The target is a CYTH domain-containing protein from Erysipelotrichales.

Target sequence: MKEHIEIEYKVLLDQKTFQTLLNHYPHYHEYIQTNYYFTHPLLKQKKYMLRIREKNNNYEMTLKRPLDRHHLESNIKLSEKEKDAFFNQHYLDNEVINILRKEGIDPSTLQQQFSLTTHRYDIELKEGMLSLDENTYLQQIDYELEFEVHDQREGYAKFLDIIKPFGIEYTSNCPSKIQRVYMQLEKLKL

Starting minibinder sequence: MRRRRRNRRYRFSYEVRYRDGEIIVDVMATNIETGFYIIFRFIIDDEEEVPFAVKRAKEEVLRL

Co-folded model of the target and the binder:
């Protein structure tokens, strides 16, 4: 059993501020991650979410399901061949696919809805992890700073020290990436 | 002789998280043969509920 405190601060940035912050922290670890989201009338009805995440040539299928006020995710790695089979609506058998079949969802009737690509730059600081994200989705690019800290008082103080020199204001966290995708979907009327 | 085949093949672990004033219990069940894994995220009202969240996750896995 592990026990820990998770506190995070999130703020949207304009492109100039993002680049200035990135130049200020030149020793980062970076990666690109793409989430492909799938839709089906039964997934919408049940409020399930199905995605495939691609990162560093690794593919993972995730089905998120509500469980009362809680939730669960079912996850399995896919080979490249398995990912291609799923995208081409060919036969695929795994535990996530079996859940979909039990729910009455024929995998061949799933449709891609959108994708979300994040280019993340991680900077490890004493107080926590600073992440600078460039996100691409639905013909839009946005930029985000996330700071995940170990302690609320010390972490918040450090967060303010990070953002104040760049004129960034903070009152509360910005919407999540997936929330912003859905806001963009509504703007485009898709 | 088919007994608790699914539960027998799963390894369980859990973490307690305190996030934004909430107590969260993440219970992970990993199928040791395939690497398929389930994360149950329970949002609980007090720490005494942790054992019950873990027990519920184990019961849900039995239904798979």

All structures here are predicted, and every verdict on binding comes from computation, not measurement.

The first round gives the binder phenylalanine in place of Arg17, arginine in place of Tyr18, lysine in place of Arg19 and phenylalanine in place of Glu60. On the binder's first strand, both original arginines form salt bridges with target Glu6, Arg17 also hydrogen-bonds to target His4, and Tyr18 rests against target Ile5. Binder Glu60, on the helix, grazes target Leu67.

Predicted binding is stronger, and this becomes the best design so far. Phe17 lies against target His4 and Glu6, Arg18 keeps the backbone hydrogen bonds to both, and Lys19 makes only light contact. Phe60 reaches target Leu72. Covering that hydrophobic side chain may outweigh the lost salt bridges, though no single change can be credited.

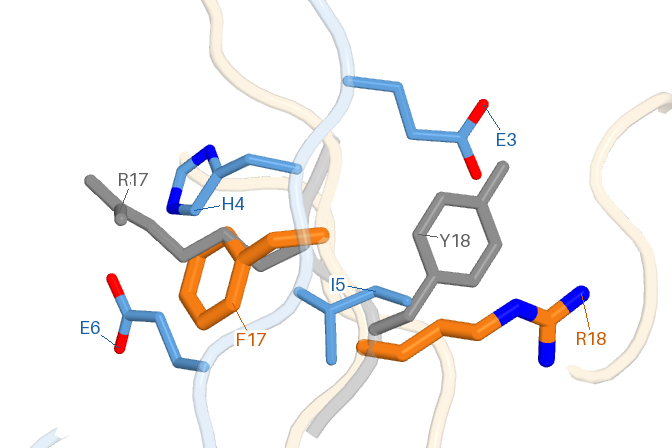
Arginine in place of Tyr18 and phenylalanine in place of Arg17 near target His4, Ile5 and Glu6, with old side chains gray, new ones orange and target residues blue. The close-ups each come from a single predicted structure, whose polar contacts are dashed; the text follows the consensus of the predictions, so the two can differ.

Next come leucine in place of Lys19, glutamine in place of Tyr37, phenylalanine in place of Ile38 and tyrosine in place of Arg56. Lys19 skims target Glu6 and Glu8. On the third strand, Tyr37 hydrogen-bonds to target Glu60 and Asn75, and Ile38 touches target Leu72. Helix residue Arg56 contacts target Leu67 and Asp68.

Predicted affinity falls sharply. Gln37 still bonds to Asn75 but loses target Glu60, Phe38 stays on Leu72, and Leu19 and Tyr56 contribute little contact. Losing the Tyr37 ring and its hydroxyl is one plausible cause.

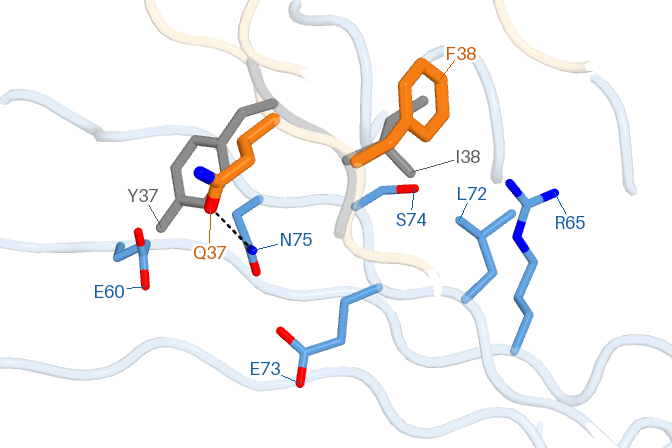
Glutamine in place of Tyr37 and phenylalanine in place of Ile38, with target Glu60, Leu72 and Asn75.

The third round tries tyrosine in place of Arg18, histidine in place of Glu47, phenylalanine in place of Arg56 and arginine in place of Phe60. Arg18 pairs with the target backbone, and Glu47, on the helix, sits near the like-charged target Glu3. Arg56 forms a salt bridge with target Asp68, while Phe60 covers target Leu72.

The set is predicted to be deleterious. Tyr18 and His47 both hydrogen-bond to Glu3, and Phe56 meets target His70. These gains apparently fail to offset the losses, which include the Leu72 contact and Arg18's backbone bond to target Glu6.

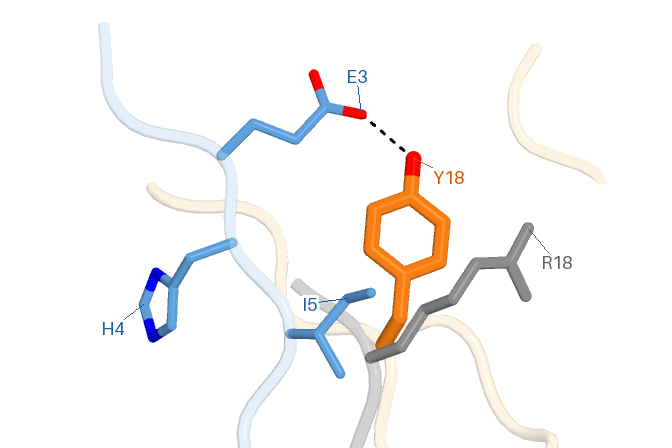
Tyrosine in place of Arg18, beside target Glu3, His4 and Ile5.

The fourth round puts phenylalanine in place of Tyr14, isoleucine in place of Val16, leucine in place of Phe36 and tyrosine in place of Phe42. Tyr14 and Val16 brush the target's N-terminus. On the third strand, Phe36 nestles among target Ser74, Ile76, Glu95 and Val96, and Phe42 leans on target His70.

By the model, this design is much less likely to bind. Positions 14, 16 and 42 behave much as before, but Leu36 loses Ile76 and Val96, suggesting that it underfills the site between the target's strand and helix. Binder Thr34 and Arg56 also lose contacts.

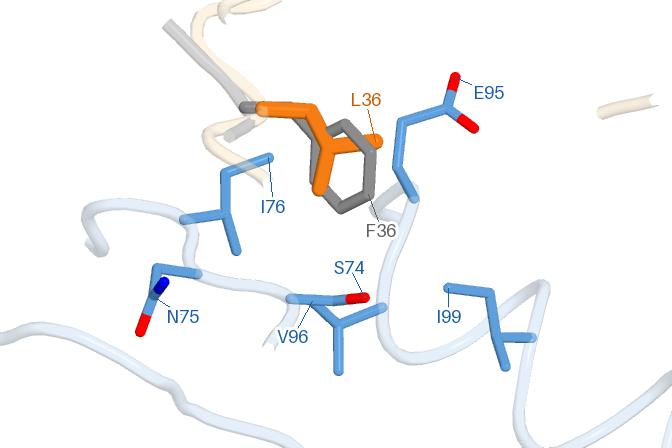
Leucine in place of Phe36, with target Ser74, Ile76, Glu95 and Val96.

Alanine in place of Glu15, tyrosine in place of Phe40, asparagine in place of Arg41 and arginine in place of Ile44 follow. Glu15 hydrogen-bonds to target His4. Along the third strand, Phe40 touches target Leu72, Arg41 lies against target His71, and Ile44 grazes target Arg69.

Predicted binding is far weaker. Tyr40 adds contact with target His70, but Ala15 gives up His4 and Asn41 keeps only its backbone pairing. Binder Ile43 loses its backbone bonds to target Arg69 and His70, so this end of the strand may be loosening.

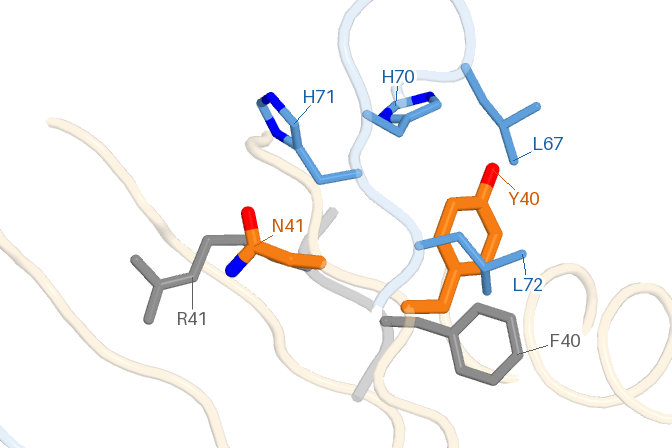
Tyrosine in place of Phe40 and asparagine in place of Arg41, near target His70, His71 and Leu72.

The sixth round uses tyrosine in place of Asp20, valine in place of Ile38, lysine in place of Glu47 and leucine in place of Phe60. Asp20, in a loop, just reaches target Glu6, and Glu47 lies near target Glu3. Ile38 and Phe60 share target Leu72.

Predicted affinity falls. Tyr20 hydrogen-bonds to target Glu8, Lys47 forms a salt bridge with Glu3, and Val38 touches both Leu72 and target Ser74. However, Leu60 leaves Leu72 and binder Arg56 loses its contacts. New polar bonds, which must compete with water, may be poor compensation for lost packing.

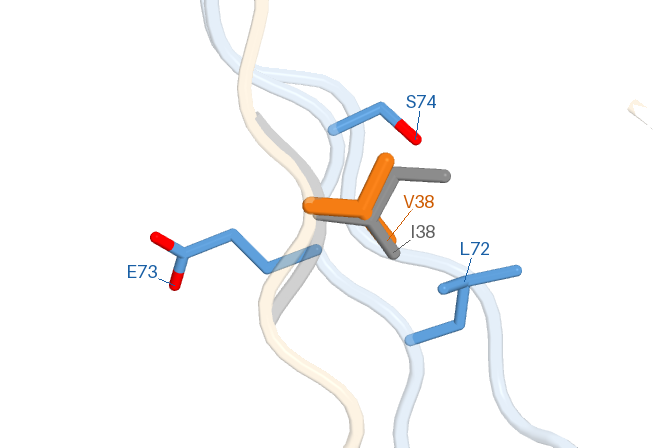
Valine in place of Ile38, with target Leu72 and Ser74.

Round seven puts alanine in place of Phe36 and leucine in place of Ile39. Phe36 spans target Ser74, Ile76, Glu95 and Val96, while Ile39 pairs its backbone with target Glu73.

The pair is predicted to be severely damaging. Leu39 preserves the pairing, but Ala36 loses Ser74 and Val96. The space left by removing the ring is the likelier culprit, despite a new hydrogen bond from binder Asn31 to Glu95.

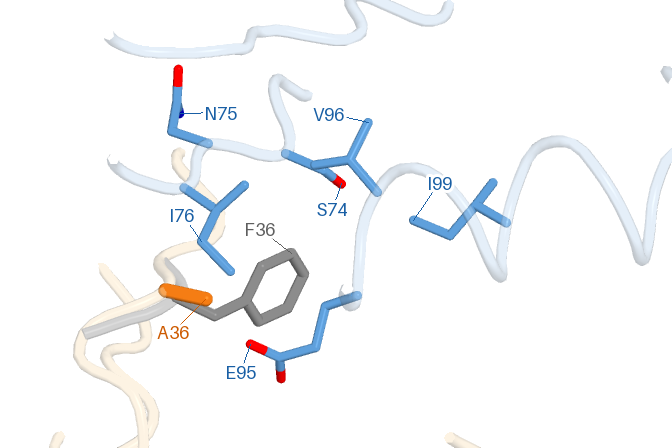
Alanine in place of Phe36, amid target Ser74, Ile76, Glu95 and Val96.

Round eight tries methionine in place of Ile38 and proline in place of Glu47. The isoleucine rests on target Leu72, and the glutamate sits close to target Glu3.

These changes are predicted to be beneficial, and both are carried forward in the best design so far. Met38 keeps the Leu72 contact, where its flexible chain may fit more comfortably. Pro47 has no lasting target contact but removes a likely charge repulsion. Either could be responsible, although relieving that repulsion did not rescue the earlier His47 and Lys47 designs.

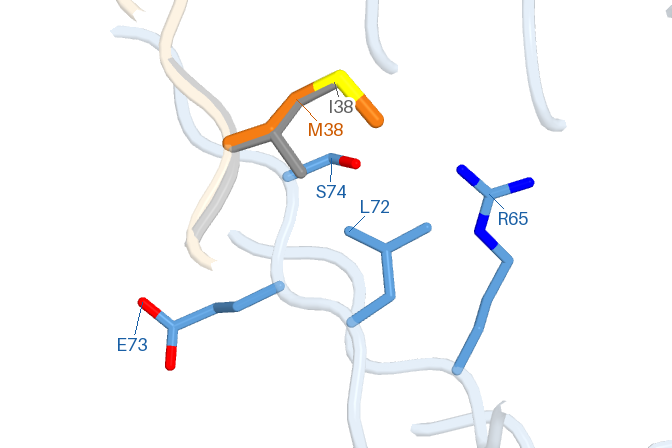
Methionine in place of Ile38, beside target Arg65, Leu72 and Ser74.

The ninth round brings methionine in place of Phe36, leucine in place of Tyr37, histidine in place of Phe40 and methionine in place of Phe42. These third-strand aromatics respectively touch the site around target Val96, target Glu60 and Asn75, target Leu72, and target His70.

Predicted affinity drops steeply. Met36 loses target Ser74 and Val96, and Leu37 retains only backbone pairing with Asn75. His40 and Met42 keep their partners, with His40 adding a hydrogen bond to His70, which points toward positions 36 and 37 as the costlier changes.

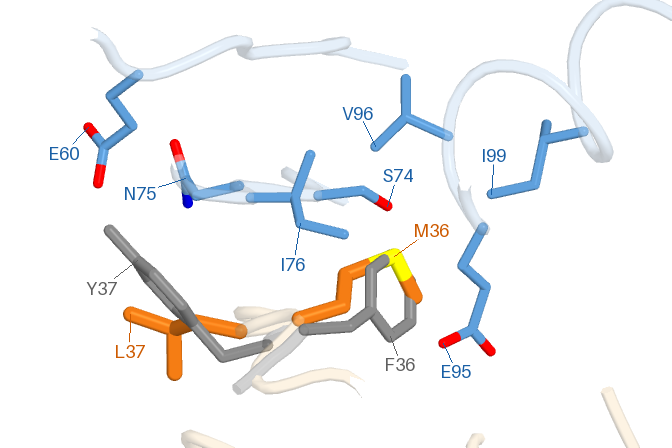
Methionine in place of Phe36 and leucine in place of Tyr37, with target Glu60, Asn75, Ile76 and Val96.

Next are lysine in place of Glu15, valine in place of Phe17, methionine in place of Phe36 and glutamate in place of Asp45. Glu15 and Phe17 both contact target His4, and Phe36 reaches target Ser74 and Val96. Asp45, in a loop, forms a salt bridge with target Arg69.

Predicted binding is weaker. Lys15 gains a salt bridge with target Glu6 but loses the hydrogen bond to His4. Val17 slips off His4, Met36 misses Ser74 and Val96, and Glu45 loses Arg69 despite having the same charge as aspartate. The cost may be spread across these sites.

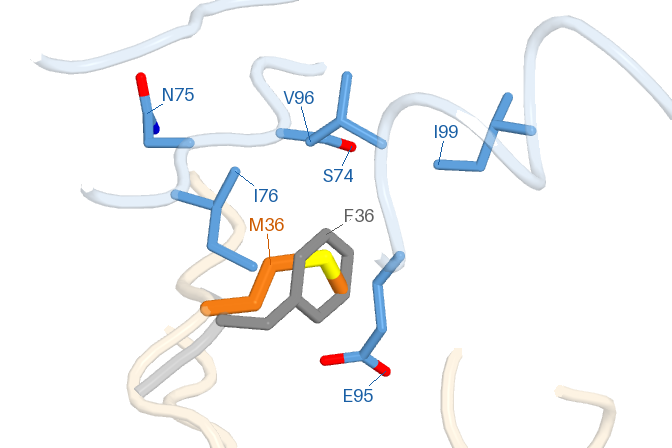
Methionine in place of Phe36, near target Ser74, Ile76, Glu95 and Val96.

Round eleven places histidine in place of Glu15 and isoleucine in place of Phe42. Each original residue touches a target histidine, His4 and His70 respectively.

The model rates this design less likely to bind. His15 makes no persistent contact, Ile42 only skims His70, and binder Ile43 loses its backbone bond to target Arg69. A flat ring probably suits the His70 surface better than a branched chain does.

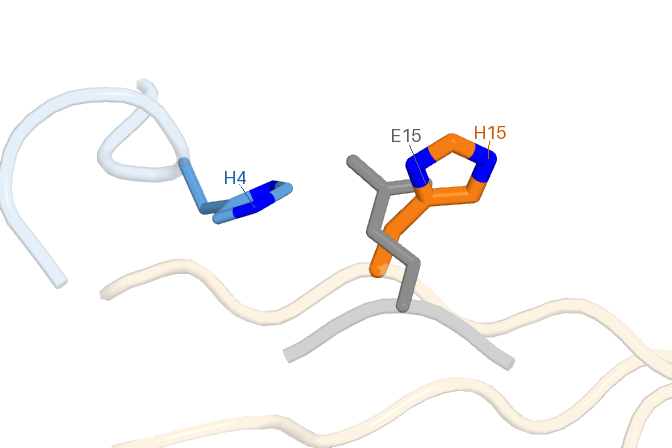
Histidine in place of Glu15, beside target His4.

Round twelve tries valine in place of Met28 and aspartate in place of Arg56. Met28, on the second strand, has no regular target contact, whereas Arg56 touches target Leu67 and forms a salt bridge with target Asp68.

The pair is predicted to be about neutral and is not kept. Val28 also stays clear of the target. Asp56 finds a new partner in target Arg69, while binder Ile43 loses its backbone bonds. Because this target loop carries both charges, one salt bridge can apparently stand in for another.

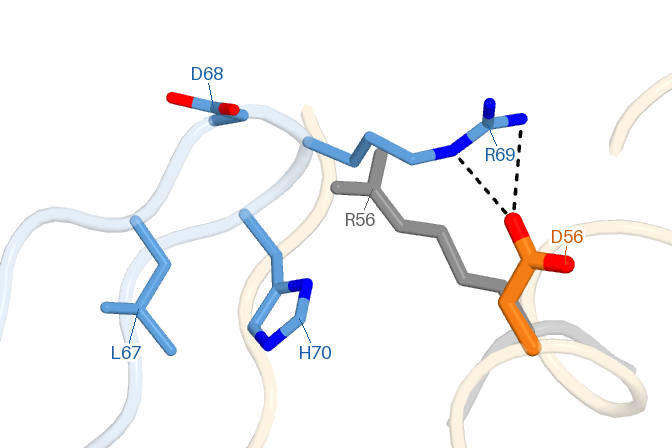
Aspartate in place of Arg56, with target Leu67, Asp68 and Arg69.

The next round introduces glutamate in place of Phe36 and glutamate in place of Arg41. Phe36 sits against target Ser74, Ile76, Glu95 and Val96, and Arg41 pairs its backbone with target His71.

Predicted binding is much weaker. Glu41 maintains the pairing, but Glu36 loses Ser74 and Val96 and brings a negative charge next to Glu95, probably adding repulsion to poor packing. Binder Thr34 also loses its hydrogen bond to Glu95.

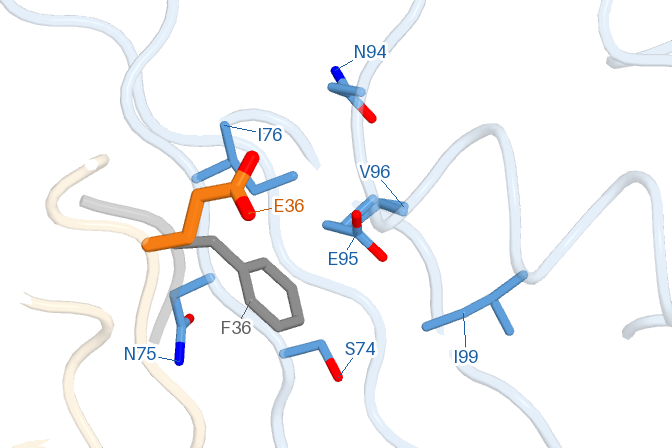
Glutamate in place of Phe36, near target Ile76, Glu95 and Val96.

Round fourteen combines proline in place of Arg18, valine in place of Phe36, tyrosine in place of Arg41 and phenylalanine in place of Ile44. In the best design so far, Arg18 has a salt bridge to target Glu3 and backbone bonds to target His4 and Glu6. Phe36 occupies the site by target Val96, Arg41 pairs with target His71, and Ile44 brushes target Arg69.

The combination is predicted to be highly deleterious. The model cannot place the binder reliably, so there are no new contacts to interpret. Proline lacks a backbone amide hydrogen and could break the strand pairing, while valine is much smaller than the ring it replaces.

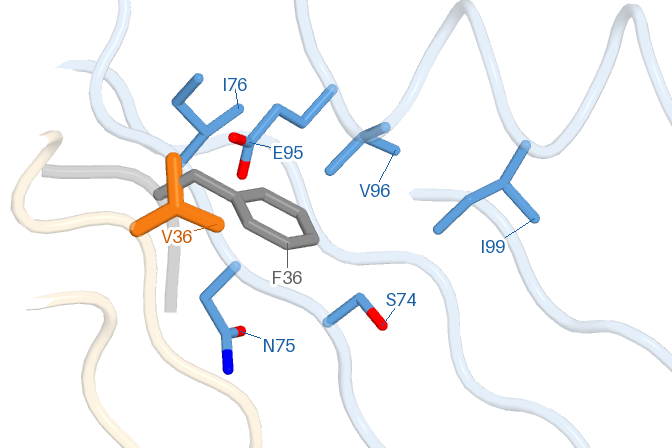
Valine in place of Phe36, with target Ile76, Glu95 and Val96.

Asparagine in place of Thr34 and isoleucine in place of Phe36 come next. Thr34, in a loop, hydrogen-bonds to target Glu95, which Phe36 touches along with target Ser74, Ile76 and Val96.

Predicted affinity falls a long way. Both new residues touch only Glu95, and the hydrogen bond is gone. Hydrophobicity alone seems insufficient at position 36, although the loop change may share the blame.

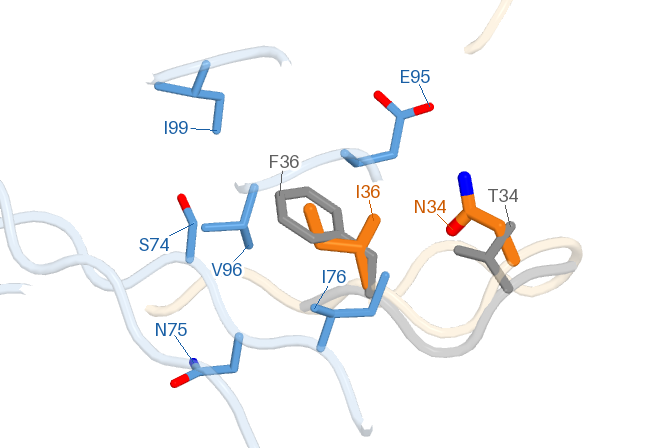
Isoleucine in place of Phe36 and asparagine in place of Thr34, by target Ile76, Glu95 and Val96.

Round sixteen has glutamine in place of Tyr14, phenylalanine in place of Gly35, serine in place of Phe36 and aspartate in place of Phe60. Tyr14 has no stable contact, Gly35 grazes target Asn75, Phe36 reaches target Ser74 and Val96, and Phe60 covers target Leu72.

This design is far less likely to bind, by the model. Gln14 meets target Met1 and Ser36 hydrogen-bonds to target Glu95, but the Phe36 and Phe60 contacts just described disappear. Phe35 finds no partner, so a ring one position away seems to be no substitute.

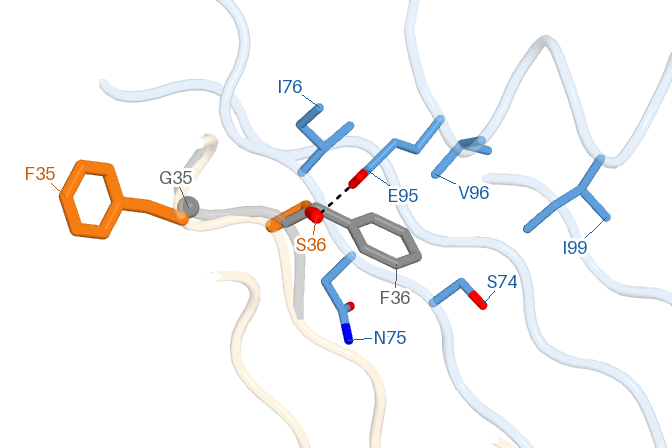
Serine in place of Phe36 and phenylalanine in place of Gly35, with target Asn75, Ile76 and Glu95.

Round seventeen pairs methionine in place of Phe36 with tyrosine in place of Arg41. Phe36 contacts target Ser74, Ile76, Glu95 and Val96, while Arg41 bonds through its backbone to target His71.

The changes are predicted to be damaging. Tyr41 lies against His71 and hydrogen-bonds to target Glu73, but Met36 again misses Ser74 and Val96. The gains at position 41 apparently cannot make up for the missing phenylalanine.

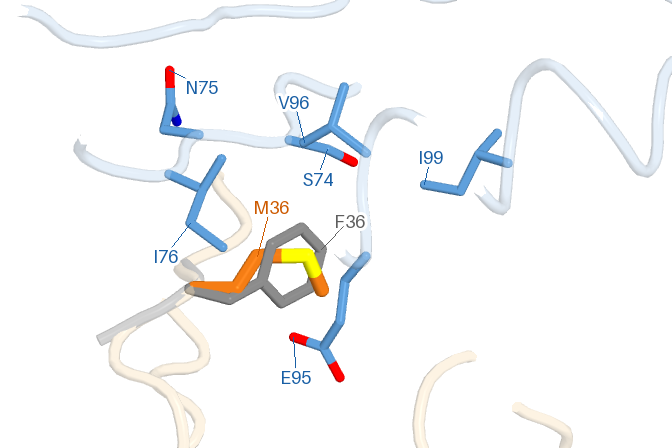
Methionine in place of Phe36, among target Ser74, Ile76, Glu95 and Val96.

The best design overall comes from round eight and carries Phe17, Arg18, Lys19, Met38, Pro47 and Phe60. Its interface is confidently modelled, and its predicted binding is far stronger than that of the starting design.

Final sequence: MRRRRRNRRYRFSYEVFRKDGEIIVDVMATNIETGFYMIFRFIIDDPEEVPFAVKRAKEFVLRL

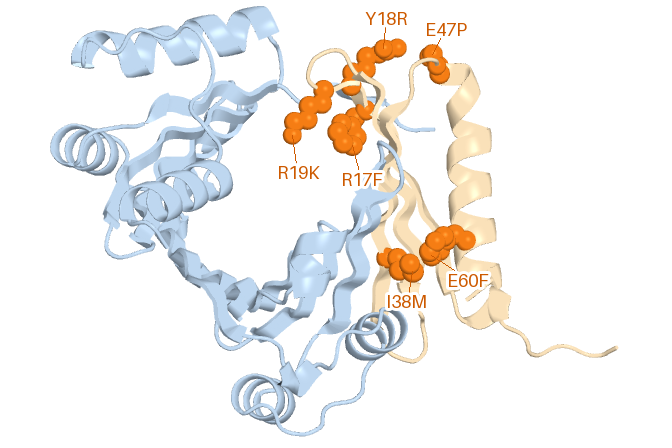
The whole final complex, with the target pale blue, the binder pale orange and side chains that differ from the start shown as orange spheres.

The predictions favor a binder that pairs with two stretches of target backbone: binder Arg18 with target His4 and Glu6, and binder positions 37 to 43 with the stretch from target Asn75 back to Arg69. The clearest side-chain preference is phenylalanine at binder position 36, between target Ser74, Ile76, Glu95 and Val96. Every design replacing it fares worse in the model, though each also carries other changes.

Elsewhere, the predictions favor binder Tyr37 reaching target Glu60, hydrophobic Met38, Phe40 and Phe60 around target Leu72, and rings at binder positions 17 and 42 against target His4 and His70. Binder Glu15, Thr34 and Asp45 supply polar contacts to target His4, Glu95 and Arg69 respectively, while binder position 56 appears to accept either charge. The predictions argue against smaller or acidic residues at position 36, proline in a pairing strand, trading aromatic packing for extra polar bonds and, more tentatively, an acidic side chain near target Glu3.